# Side-chain changes in a minibinder against a Radical SAM core domain-containing protein

The binder covers a largely helical surface of its target, a Radical SAM core domain-containing protein. An exposed tryptophan and the loop just before it lie at the centre of this surface, bordered by glutamates, lysines and arginines. The binder, a 68-residue minibinder, lays two helices across the site.

Target sequence: MKKTARVIVTYNCPRHCPNCCNEHIGNVPEVKFEDLLKYDELVITGGEPMLIAPRVVEMIHRLQAQEYKGKIWLYTSFIKTARWADREVLKLVDGITYTLHYKPSQTDLRDARKLNKFVMEYRDNKITRRSDRLLIDSRCYTEEVLSIIGLYDTRTKHWSSVRPLEWKEDECPLPENEELVFYDLEKE

Starting binder sequence: GLQYYKNMFATIISIQDEMSIELRKYKKLAHKSPNPIYEQIIKDIEAFALFLSTYLEKVDDKIDELED

This is the structural model for those sequences.
């Protein structure tokens, strides 16, 4: 059975939401870099890992230097494709899950549109077996939002999936093959 | 005008893409043959790429303003 680590790299989040998912996950064991090498897959997450995107780049480069053979995934709701580090993380991971949360700001929508363009252009210019997933909160999964992001213009074929995300109270499920660990990228 | 900022954006992206290629090259060299010179080149490339990103974000914001 493949073992996956869901790796919290920071608890900081740009939304500053009280009662966010971190209040529901309990005690998460802190691990060392060497502990990460034992997993078949790593899901980089957190609060918002892309707040410290340069540190995420360094983490992945360390994994590559150790010839890590597993898959590396990113879960995020915050990507600015004008940032070099953000583009590097996008190029280095095997795939992303990008979430557009409820009541997106104009900035959120603009960032999502630019991300959609990047995903389209990156796949057109490279052979890709990436699994890039786009989740949009079902309460804002509308024709207007999809149009602003450019999904009607670009077809969804560049994303592996584009799906509404149903909000479910008190559900933070951890799949059977996943372990939740904390690897503090803020300390280095 | 708008075209000036678009050209600047594309130029900076191109420079950063080349820097990414060089960064990966020196990281491989440093792994095979640790050397303070390689480590310094790596640090300098990373610092410059990150610095250029501050300008690129401003250029991107200006493009958005001019297109709105």
């Amino acid at each position: 059975m493949k073992k996956t680590a869901r790796v919290i790299v920071t608890y900081n989040c740009p939304r500053h939401c009280p009662n966010c998912c971190n209040e529901h996950i309990g005690n998460v064991p802190e691990v060392k870099f060497e502990d990460l090498l034992k997993y078949d897959e790593l899901v980089i997450t957190g609060g918002e890992p892309m707040l410290i995107a340069p540190r995420v780049v360094e983490m992945i480069h360390r994994l590559q230097a150790q010839e890590y053979k597993g898959k590396i995934w990113l879960y995020t709701s915050f990507i600015k494709t004008a940032r070099w580090a953000d583009r590097e993380v996008l190029k280095l991971v095997d795939g992303i899950t990008y979430t557009l949360h409820y009541k997106p700001s104009q900035t959120d929508l603009r960032d999502a549109r630019k991300l959609n363009k990047f995903v389209m252009e990156y796949r057109d210019n490279k052979i890709t077996r990436r699994s890039d997933r786009l989740l949009i909160d079902s309460r804002c999964y509308t024709e207007e939002v999809l149009s602003i992001i450019g999904l009607y213009d670009t077809r969804t074929k560049h994303w592996s999936s584009v799906r509404p995300l149903e909000w479910k109270e008190d559900e933070c499920p951890l799949p059977e093959n996943e372990e939740l660990v904390f690897y503090d990228l803020e300390k280095e | 005008g708008l075209q000036y900022y678009k050209n600047m954006f594309a130029t900076i992206i191109s420079i950063q893409d080349e820097m990414s290629i060089e960064l990966r090259k020196y990281k491989k060299l440093a792994h095979k043959s640790p050397n303070p010179i390689y480590e310094q080149i790596i640090k300098d490339i990373e610092a410059f790429a990150l610095f250029l990103s501050t300008y690129l974000e401003k250029v991107d914001d200006k493009i958005d303003e001019l297109e709105d």

All structures and effects on binding described here are computed, and none is measured. Each variant is made from, and compared with, the best design so far, called the incumbent.

## 1. D17W

D17W, in helix 1, underperforms the starting design in silico by a wide margin. Binder Asp17 forms a salt bridge with target Lys91, whereas the tryptophan variant cannot be placed reliably on the target. The lost charge pair and the added bulk are both plausible causes. Asp17 stays.

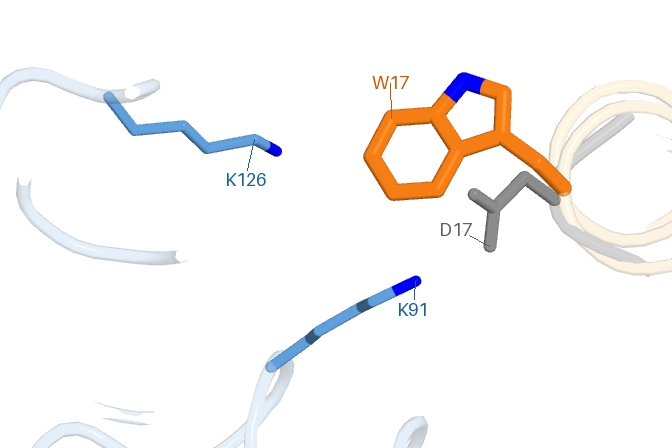
D17W is laid onto the earlier design's pose near target Lys91 and Lys126, with the old side chain gray, the new one orange and target residues blue. Each close-up shows one of several predicted models, with close polar atoms joined by dashes; the text follows the consensus of the predictions, so the two can differ.

## 2. S53W

With S53W, in helix 2, the design greatly underperforms in silico. Binder Ser53 hydrogen-bonds to the backbone of target Trp84, and its replacement leaves the binding geometry uncertain. A serine that reaches the target's main chain implies a close approach, probably too close to admit an indole ring. The change is dropped.

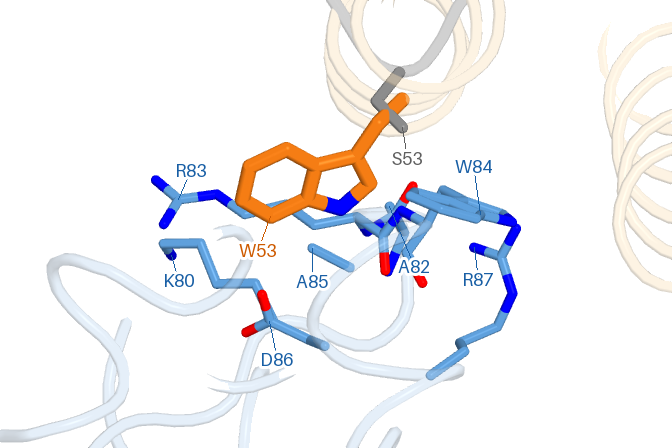
S53W is laid onto the earlier design's pose beside target Lys80 and the stretch from Ala82 to Arg87.

## 3. S20T

The helix 1 change S20T strongly underperforms the incumbent in silico. Binder Ser20 hydrogen-bonds to target Trp84 and Glu88. Threonine keeps only the bond to Trp84, and binder Leu50 also loses its contact with that tryptophan. The extra methyl group may turn the hydroxyl away from Glu88 and disturb the neighbouring packing. Serine is retained.

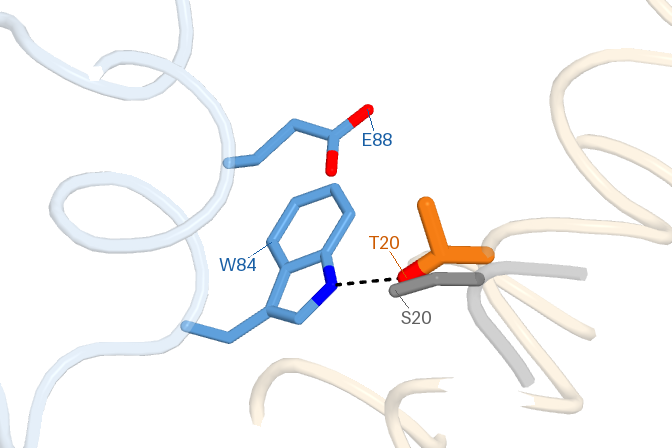
S20T is shown with target Trp84 and Glu88.

## 4. D60E

In silico, D60E in helix 2 underperforms heavily. Binder Asp60 rests against target Ala82 and pairs with target Lys114, but the glutamate variant yields no dependable model of the complex. Because the charge is unchanged, the likely problem is length: an added methylene could carry the carboxylate past its partner. The incumbent stands.

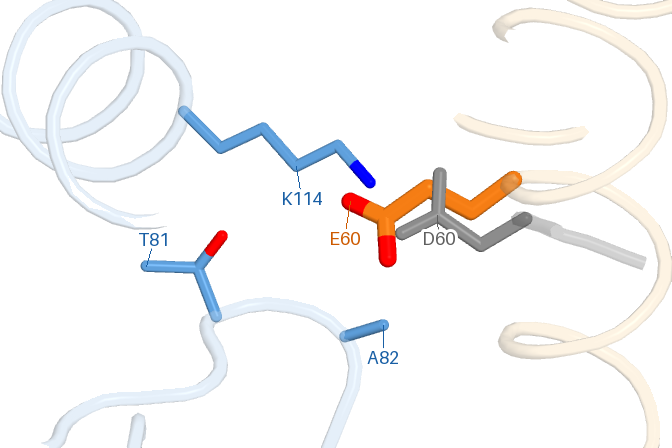
D60E is shown with target Thr81, Ala82 and Lys114.

## 5. L56P

L56P, also in helix 2, underperforms by a large margin in silico. Proline touches target Ala82 as leucine does, but other contacts shift. Binder Phe9 meets target Ala82, binder Asp17 pairs with target Arg87, binder Ser20 settles against target Trp84, and binder Glu46 no longer lies close to target Glu58. Meanwhile, binder Leu23 and Lys27 lose their packing against target Trp84 and His61, respectively.

Proline lacks the amide hydrogen needed for helical bonding, so these shifts may reflect a distorted helix. Leu56 is kept.

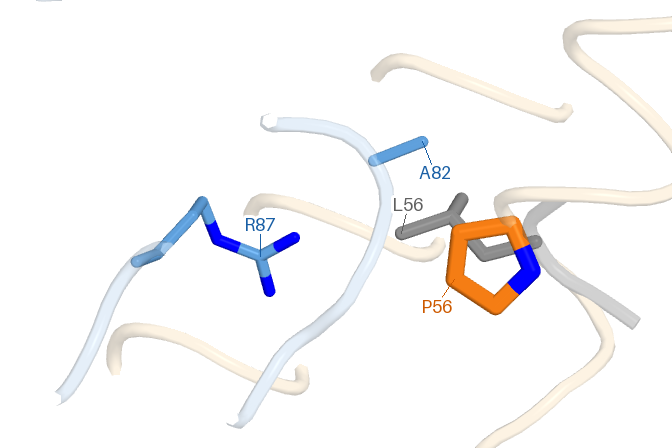
L56P is shown with target Ala82 and Arg87.

## 6. K27E

The charge reversal K27E, in helix 1, roughly matches the incumbent in silico. Like lysine, glutamate lies against target His61 and hydrogen-bonds to it. Elsewhere, binder Asp60 adds packing against target Lys114. The sign of the charge at position 27 appears to matter little, perhaps because histidine can either donate or accept a hydrogen bond. The change is not carried forward.

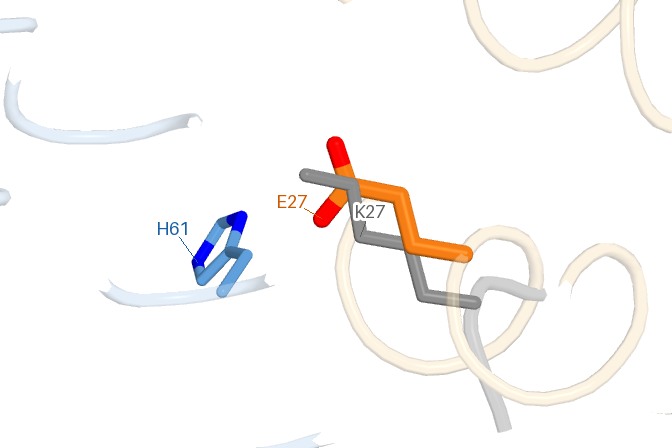
K27E is shown with target His61.

## 7. E57K

The charge reversal E57K, in helix 2, greatly underperforms in silico. Binder Glu57 lies along target Arg83 and forms a salt bridge with it. With lysine, no trustworthy placement of the binder emerges, plausibly because a positive charge now faces the arginine. The starting design remains the incumbent.

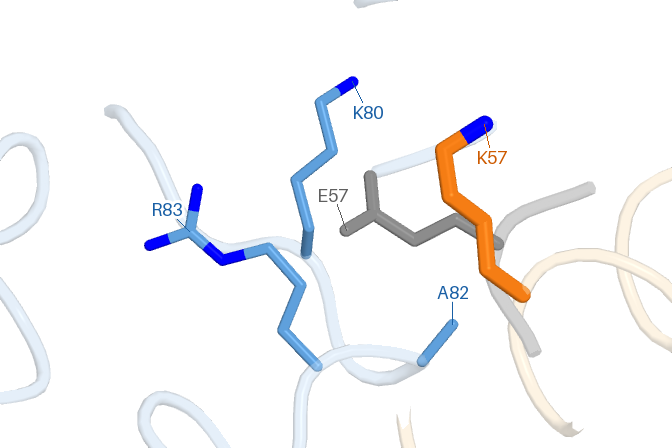
E57K is shown with target Lys80, Ala82 and Arg83.

## 8. E46I

E46I, in helix 2, outperforms the incumbent in silico by a wide margin. Binder Glu46 sits close to the like charge of target Glu58, whereas isoleucine makes a nonpolar contact with target Trp84. The change probably both relieves repulsion and extends the hydrophobic cover of the tryptophan, although this variant cannot separate the two effects.

Farther along the helix, binder Asp68 replaces Asp64 in pairing with target Arg110, and binder Glu57 loses its salt bridge to target Arg83. The E46I design becomes the incumbent.

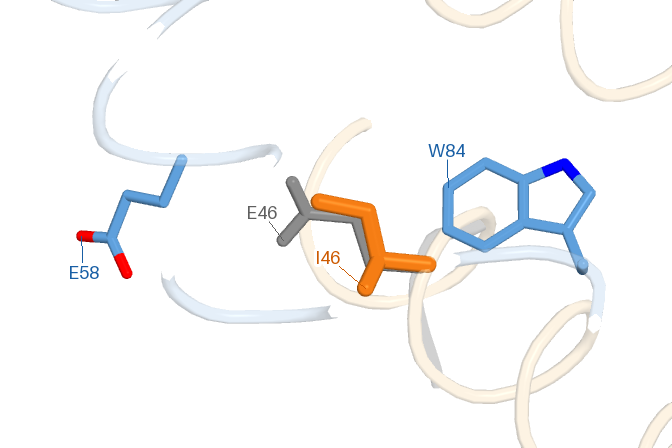
E46I is shown with target Glu58 and Trp84.

## 9. S20H

Added to the E46I design, S20H strongly underperforms in silico. Histidine at this helix 1 position keeps the hydrogen bond to target Glu88 and presses against Glu88 and Lys91, but gives up the bond to target Trp84. Threonine and histidine thus each sacrifice a different partner, which suggests that serine's small size lets it serve both. Ser20 stays.

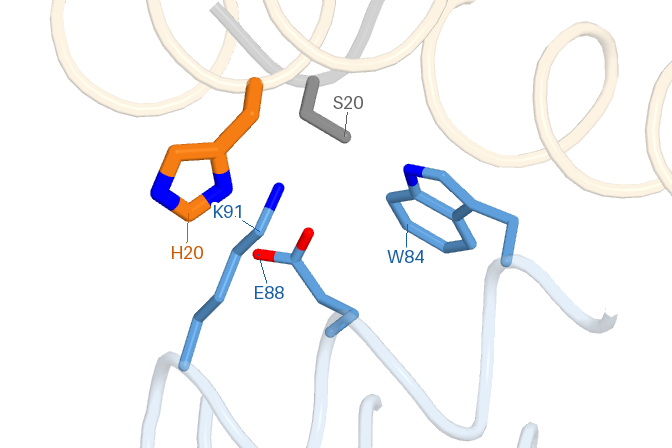
S20H is shown with target Trp84, Glu88 and Lys91.

## 10. D64W

D64W, near the end of helix 2, underperforms the incumbent in silico. Binder Asp64 contacts target Arg110 and forms a salt bridge with target Lys114, and tryptophan preserves only the Arg110 contact. That arginine also exchanges binder Asp68 for Asp61 as its charge partner. An aromatic surface apparently does not make up for the lost pairing with Lys114, and the change is discarded.

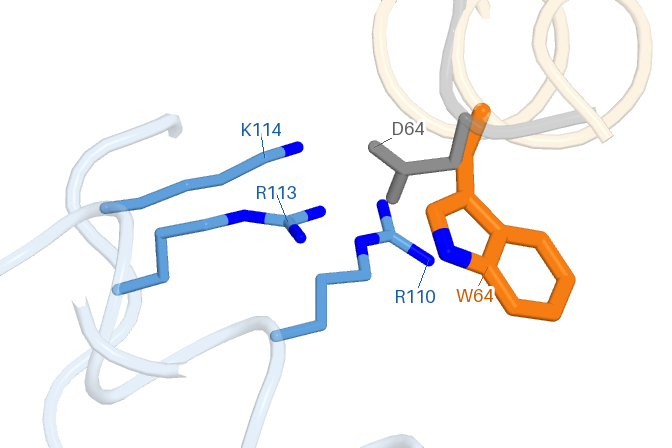
D64W is shown with target Arg110, Arg113 and Lys114.

## 11. E57D

The variant carrying E57D underperforms heavily in silico. In the incumbent, binder Glu57 leans on target Arg83 without a salt bridge. Aspartate trades that packing for a salt bridge, and binder Phe9 gains contact with target Ala82. These contacts do not readily explain so large a decline. Together with E57K, the result suggests that glutamate's reach matters as well as its charge. Glu57 is retained.

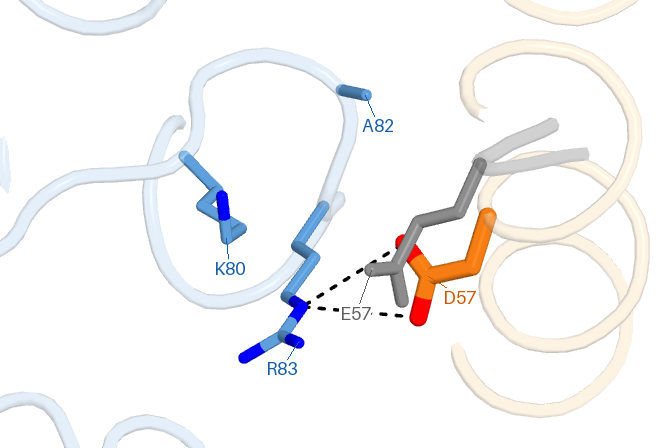
E57D is shown with target Lys80, Ala82 and Arg83.

## 12. F9Q

F9Q, early in helix 1, greatly underperforms in silico. Binder Phe9 only grazes target Ala82, and glutamine makes no lasting contact with the target, so the interface accounts poorly for the outcome. The ring may instead support packing between the binder's own helices. Phe9 stays.

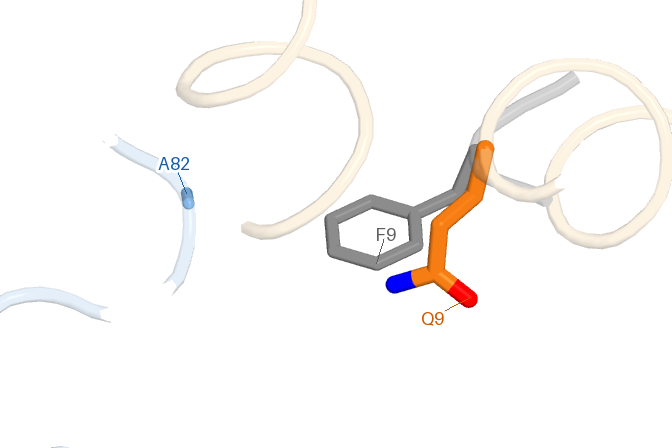
F9Q is shown with target Ala82.

## 13. K27F

With K27F, the design outperforms the incumbent in silico. Binder Lys27 touches only target His61, whereas phenylalanine spreads across target Glu58, His61 and Arg62. Nearby in helix 1, binder Lys28 gains contact with target Ala65, and binder His31 with target Ala65 and Gln66. At the opposite end of the site, target Arg110 loses its packing with binder Asp64 and its salt bridge with binder Asp68.

A flat ring probably covers the histidine and the aliphatic stems of its neighbours better than lysine or glutamate can. E46I/K27F becomes the incumbent.

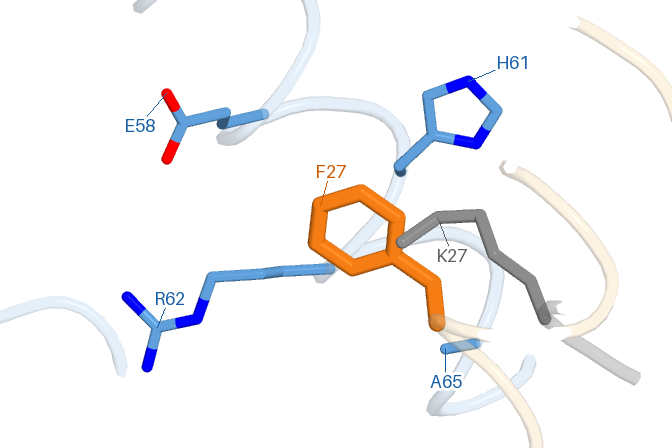
K27F is shown with target Glu58, His61, Arg62 and Ala65.

## 14. K25F

K25F, in helix 1, performs about level with the incumbent in silico. Neither lysine nor phenylalanine engages the target consistently from this position, and the only added contact is between binder Asp60 and target Lys114. The ring presumably has no target surface to cover here. Lys25 is kept.

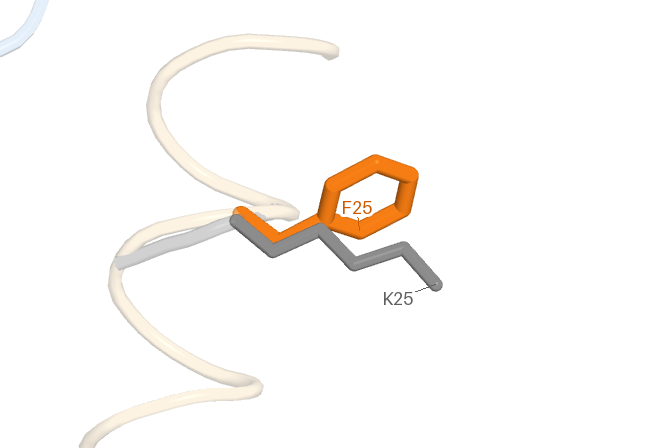
K25F is shown with no target residue close enough to be drawn.

## 15. F27Y

In silico, F27Y is on a par with the incumbent. Tyrosine lies against target Glu58, His61 and Arg62 just as phenylalanine does, while binder Asp60 adds packing against target Lys114. The shared ring seems to supply the useful contact, with the hydroxyl tolerated but adding little. Phe27 remains.

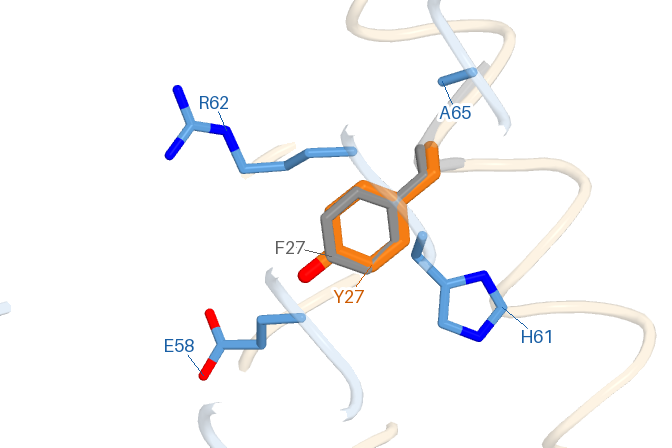
F27Y is shown with target Glu58, His61, Arg62 and Ala65.

## Final design

The best design overall is K27F/E46I, which far outperforms the starting design in silico and has a confidently predicted interface.

Final binder sequence: GLQYYKNMFATIISIQDEMSIELRKYFKLAHKSPNPIYEQIIKDIIAFALFLSTYLEKVDDKIDELED

In the final model, binder Ile46 touches target Glu58 as well as Trp84, binder Glu57 pairs with target Arg83, and binder Asp60, Asp61 and Asp64 pair with target Arg110. These salt bridges vary between models, so the exact pairings deserve caution.

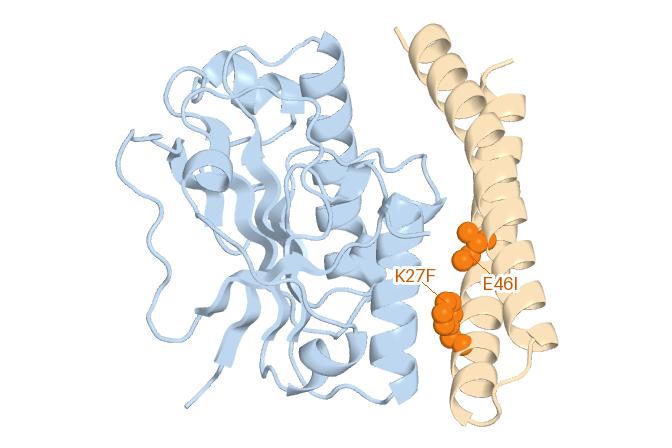
The whole final complex is shown with the target pale blue, the binder pale orange and the side chains changed by K27F/E46I as orange spheres.

## What this target wants from a binder

The predictions favor a close, mostly nonpolar fit around target Trp84, supplied by binder Leu23, Ile46, Ala49 and Leu50 together with Gln16. Within that fit, they favor small hydrogen-bonding serines at binder positions 20 and 53. Over target His61, they prefer an aromatic ring at binder position 27, either phenylalanine or tyrosine.

Around this centre, the models favor acidic binder residues facing the target's basic ones: Asp17 at Lys91, Glu57 at Arg83, and Asp60 and Asp64 at Arg110 and Lys114. Length appears to count, since aspartate and glutamate are not interchangeable at positions 57 and 60.

The predictions disfavor an acid at binder position 46 beside target Glu58, a positive charge at 57, larger side chains in place of the two serines, tryptophan in place of Asp17 or Asp64, and proline at 56 within helix 2. They also favor keeping binder Phe9, despite its slight contact with the target.